Student: The target is an HMA domain-containing protein from the Microgenomates group.

Target sequence: MKTGRAEAEGADAEANSMSEPHIQTVRISGITCGACVRLITRKLSQMEEVDAVVSVDLNGLVHAAVNKTCTEEDFEQALTGTLYTVESIQ

Starting nanobody: QVQLQESGGGLVQAGGSLRLSCAASGRSISDYNMGWFRQAPGKEREFVAAVLARTGRIYNADSVKGRFTISRDNAKNTVSLQMNSLKPEDTAVYYCAAFRFDPETGELLLYWGQGTQVTVSS

Here is the predicted structure of the unmutated complex.
Amino acid sequence: MKTGRAEAEGADAEANSMSEPHIQTVRISGITCGACVRLITRKLSQMEEVDAVVSVDLNGLVHAAVNKTCTEEDFEQALTGTLYTVESIQ
Amino acid sequence: QVQLQESGGGLVQAGGSLRLSCAASGRSISDYNMGWFRQAPGKEREFVAAVLARTGRIYNADSVKGRFTISRDNAKNTVSLQMNSLKPEDTAVYYCAAFRFDPETGELLLYWGQGTQVTVSS
């Protein structure tokens, strides 16, 4: 579904690809082992914006299938209470 | 539990097309998200495409958007990747994957096929 502010809300805003299902690639620091991968996968999979975690590798690269573009802050919030931090989003 | 076998790889000239197929056995793929990854020599495995079980949503890596199409056939227990407008940089071993997050255990259930080589000559 696209987000718009068309005539229903008096807007002519056009939804861009950021509101469509897409992959966000996130680099996360602090990953050292397979247990890190499982914890990160669990935390990210709990986000409402995330339809699925596709992969998490030991170099900290995460592919997340999202239904709405997430910010670094959104991902950091999901990792609250862990030692992992978001380095970047592609 | 889920065994995956890819087929359809080969040598093709740039600009050409190939269709990869992935046959699943052991369990129905209807409960599994399905995807394709690839790995070129000396590079990390990278995401290519996925189709989700619950919603049917399709995801493509930016590098293949408009050129590759993933589809699934739950009745045949297969997933396919139609690859058009192939480029030399698409050369890689292509892997089928089945994945599902289990909220009760917190595990990512992830199964890989053995891979099929795709070589695109210039």

Tutor: All structures here are computed, so every binding effect is a prediction, not a measurement.

Student: The first trial is G106R in the binder's CDR3, numbering sequentially along the chain. G106 has no reliably placed contacts. True or false: the variant binds less well than the starting design, our reference.

Tutor: True, it is predicted to bind less well. Neither version docks convincingly, so contacts cannot explain why.

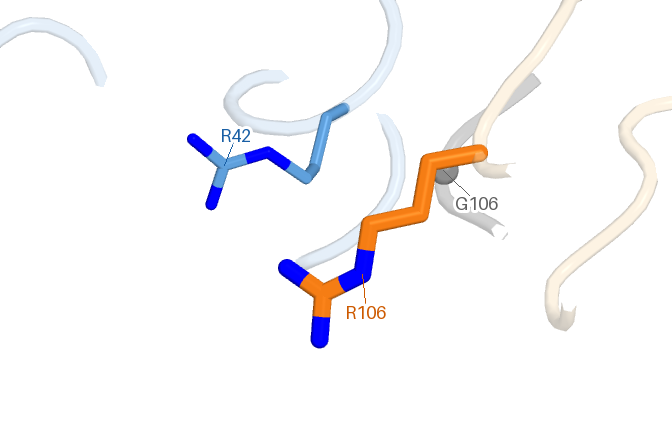
G106R near target R42, with the old side chain gray, the new one orange and target residues blue. Each close-up shows one of several predicted models, with close polar atoms joined by dashes; the description keeps to bonds found in a majority of the models.

Student: Take L52S in CDR2 with F101L in CDR3, where neither old residue has a known partner. Is binding increased, decreased or unchanged?

Tutor: Decreased, in the prediction. The docking stays uncertain, and neither edit can be blamed alone.

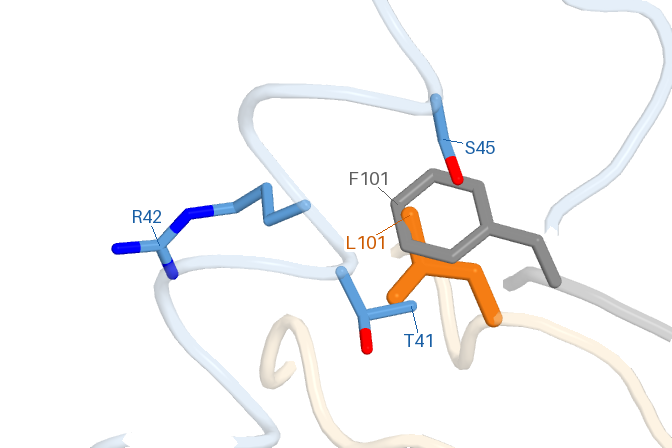
F101L beside target T41, R42 and S45.

Student: With binder L52's contacts still unknown, can I order L52F without worrying about losing binding?

Tutor: No, predicted binding drops. There is no dependable arrangement from which to read a reason.

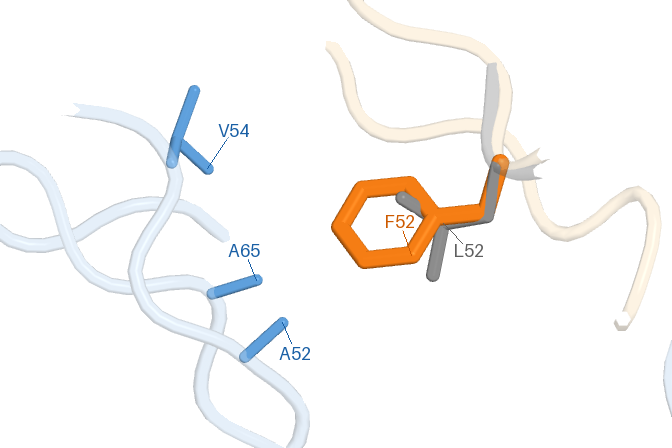
L52F near target A52, V54 and A65, with the old binder overlaid on the new pose.

Student: F99 in CDR3 has no established partner either. What would you expect from F99W?

Tutor: Expect weaker binding. The larger ring leaves the binder's placement unresolved, and the cause with it.

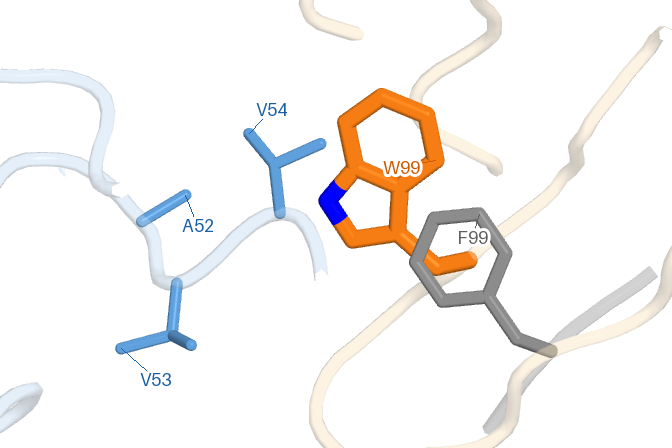
F99W beside target A52, V53 and V54.

Student: Back to the binder's unplaced G106. True or false: G106Y binds less well than the reference.

Tutor: False; predicted binding is about the same. The tyrosine rests against target R42 without a clear benefit, so the starting design remains the reference.

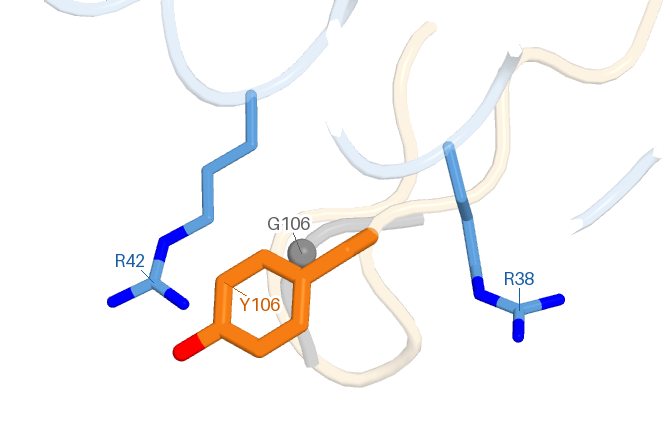
G106Y near target R38 and R42.

Student: How would you classify F99L, replacing that unplaced CDR3 phenylalanine: increased, decreased or unchanged binding?

Tutor: Increased, as modelled. L99 settles against V53 and V54 on a target strand. A smaller, branched hydrophobic side chain may fit there where phenylalanine and tryptophan are too bulky. F99L joins the reference.

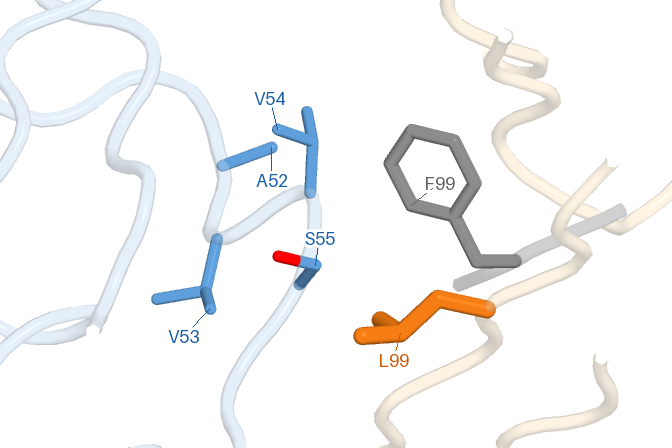
F99L beside target A52, V53, V54 and S55.

Student: Binder L52 now touches target A52. Can I order L52G without losing binding?

Tutor: No, predicted binding falls sharply, and the docking becomes unreliable. Glycine removes the hydrophobic side chain and may also loosen CDR2.

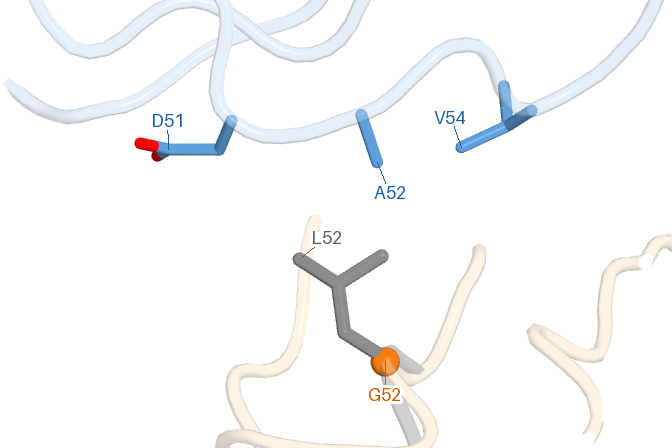
L52G near target D51, A52 and V54, with the variant overlaid on the earlier pose.

Student: In CDR3, G106 grazes target R38 and R42, while L110 just reaches target V56. What would you expect from G106D with L110W?

Tutor: Expect stronger binding. D106 forms a salt bridge with R42 on the target helix, and W110 nestles against target G34, V37, V56 and L58. Binder N33 gains a hydrogen bond to target V53's backbone, and binder L99 and L108 reach target V56 and T41, respectively, although framework F47 leaves target V54 and H63. Charge pairing and hydrophobic burial could both help, but their shares are unknown. Both edits enter the reference.

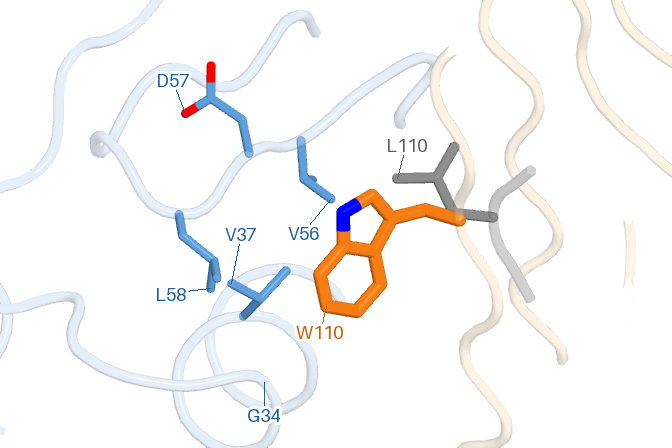
L110W among target G34, V37, V56, D57 and L58.

Student: Binder L99 lies along target V53 through V56. True or false: with L99W, the binder no longer binds as well.

Tutor: True, predicted binding is far weaker, with no trustworthy docking. Tryptophan again fares poorly here, perhaps because it crowds the strand.

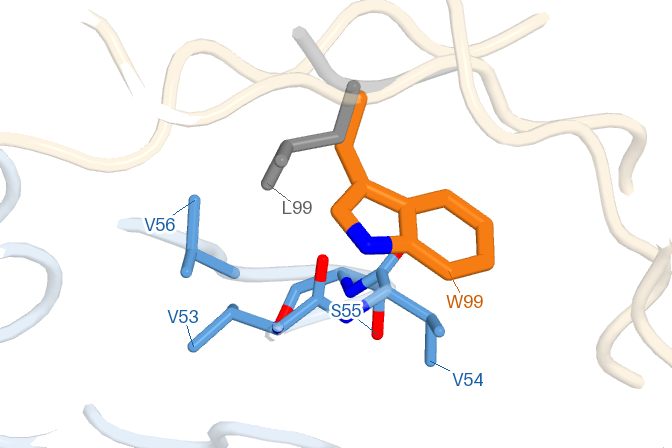
L99W near target V53 through V56, with the variant overlaid on the earlier pose.

Student: Binder F101 leans on T41, R42 and S45 of the target helix. Does F101D leave binding increased, decreased or unchanged?

Tutor: Decreased, by prediction. D101 holds no lasting contact and the binder shifts. Its A50 meets target V54, but its L108 loses target V37 and R38, and its W110 loses target V56. Despite the nearby arginine, this spot seems to need a ring's surface more than a negative charge.

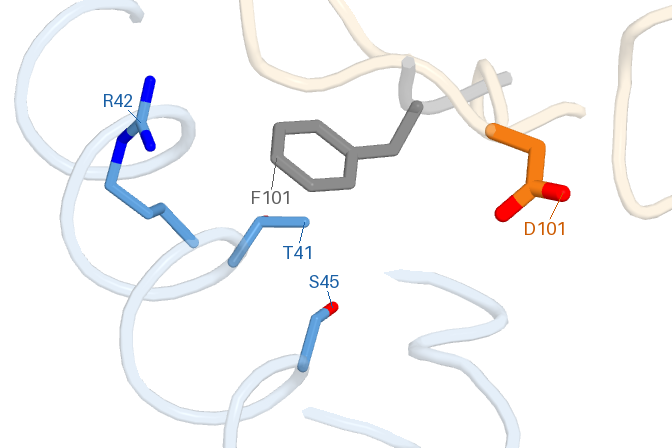
F101D beside target T41, R42 and S45.

Student: Y59 in CDR2 touches target P21, H22, I23 and A65, and binder W110 covers target G34, V37, V56 and L58. Can I safely order Y59A with W110N?

Tutor: No, a large drop in binding is predicted. A59 keeps only target P21 and I23, while N110 trades the packing for a hydrogen bond to target V56's backbone. Binder L99 also loses target V56, though binder A50 and L52 gain contacts. Lost hydrophobic surface probably matters, but the edits' effects cannot be separated.

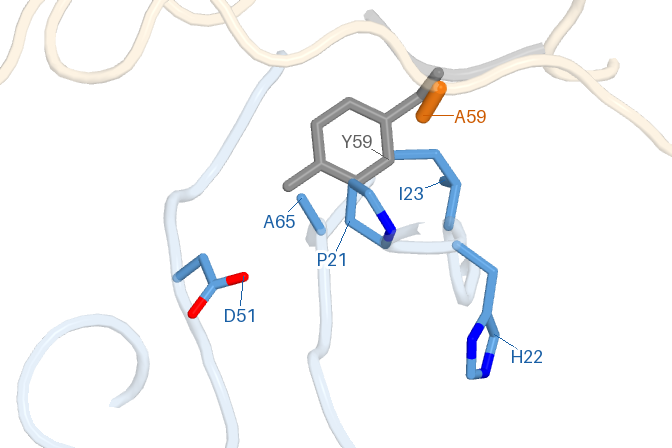
Y59A near target P21, H22, I23 and A65.

Student: What would you expect from F101Y, where the binder's phenylalanine meets target T41, R42 and S45?

Tutor: Expect stronger binding. Y101 keeps those partners, and binder D106 now also presses against target R38. Tyrosine preserves the ring, and its hydroxyl may suit this polar stretch of helix, though no new hydrogen bond from it is evident. F101Y joins the reference.

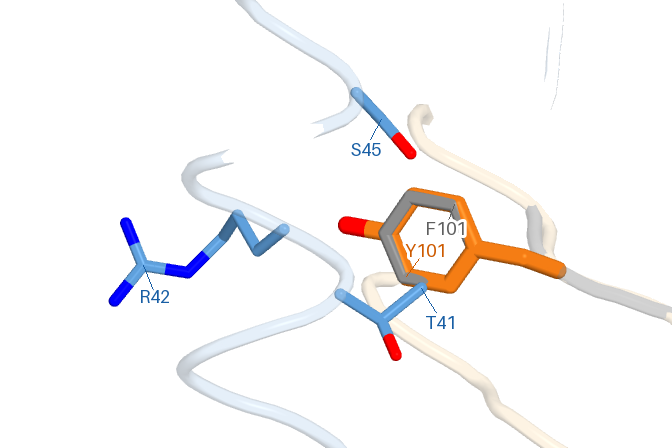
F101Y beside target T41, R42 and S45.

Student: Binder Y59 still touches target P21, H22, I23 and A65. True or false: Y59V binds less well than the reference.

Tutor: True, modelled binding weakens. V59 misses target A65, which binder L52 picks up. Valine, like alanine, seems too short to span this patch.

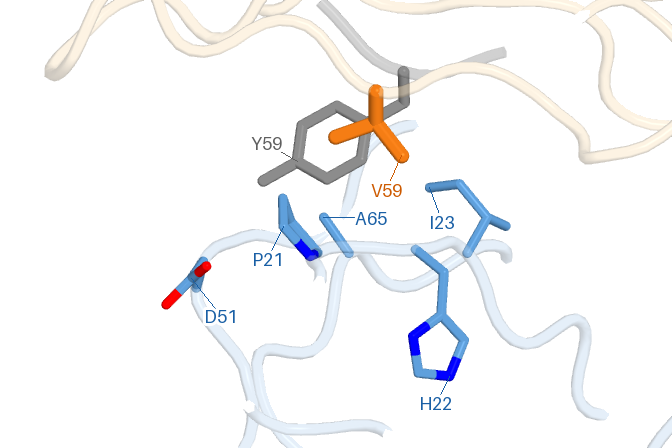
Y59V near target P21, H22, I23 and A65.

Student: N33 in CDR1 hydrogen-bonds to target V53's backbone, and binder D106 forms salt bridges with target R38 and R42. How would you classify binding after N33V with D106Q?

Tutor: Greatly decreased, in the prediction, with no credible docking. Valine's side chain cannot hydrogen-bond and glutamine lacks the charge, so either loss, or both, could be responsible.

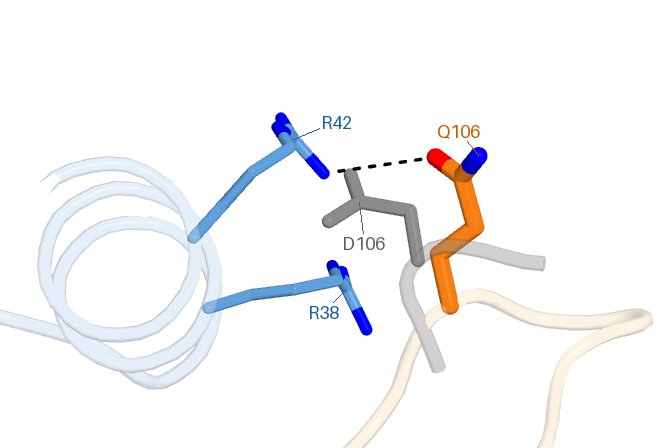
D106Q near target R38 and R42.

Student: R57 in CDR2 touches target P21, while E104 in CDR3 has no consistent partner. Can I order R57M with E104S without losing binding?

Tutor: Yes, binding is predicted to hold about steady. M57 still touches target P21 and S104 stays unengaged, suggesting that neither charge is essential. The reference stays as it is.

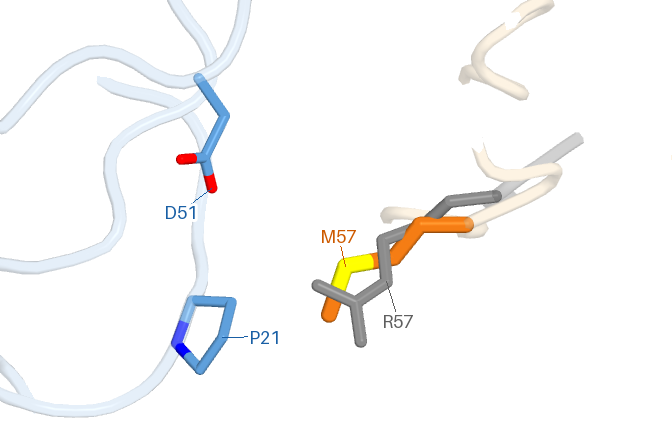
R57M near target P21 and D51.

Student: Neither Y32 in CDR1 nor binder E104 keeps contact with the target. What would you expect from Y32F with E104S?

Tutor: Expect roughly unchanged binding, presumably because F32 and S104 do not engage the target either. Neither edit is kept.

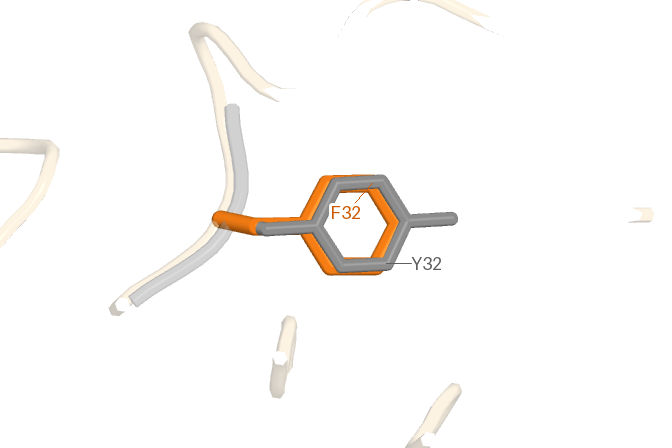
Y32F, with no target residue close enough to draw.

Student: Which design is best overall?

Tutor: The one carrying F99L, F101Y, G106D and L110W. Its predicted binding is far better than the start's, though its modelled interface is only moderately certain.

Final sequence: QVQLQESGGGLVQAGGSLRLSCAASGRSISDYNMGWFRQAPGKEREFVAAVLARTGRIYNADSVKGRFTISRDNAKNTVSLQMNSLKPEDTAVYYCAALRYDPETDELLWYWGQGTQVTVSS

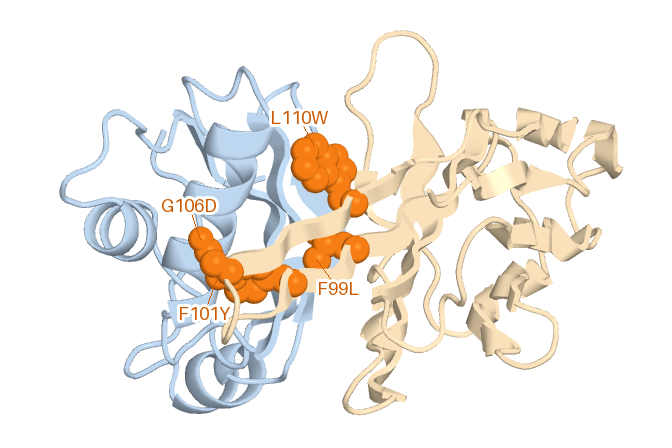
The final complex, with the target pale blue, the binder pale orange and side chains that differ from the start as orange spheres.

Student: What does this target want from a binder?

Tutor: The predictions favor a CDR3 that grips both strand and helix: a moderately sized hydrophobic L99 along target V53 through V56, an aromatic Y101 on the helix, an acidic D106 facing target R38 and R42, and hydrophobic L108 and W110 around target V37. The case for D106 and W110 rests on paired edits, as does that for binder N33's hydrogen bond.

In CDR2, they favor leucine at 52 against target A52 and tyrosine's reach at 59. Framework F37, F47 and W112 add packing, and framework E44 pairs with target R27, though no trial edits these.

They disfavor large rings at binder position 99, aspartate at 101, arginine at 106, glycine or phenylalanine at 52, and shorter side chains at 59.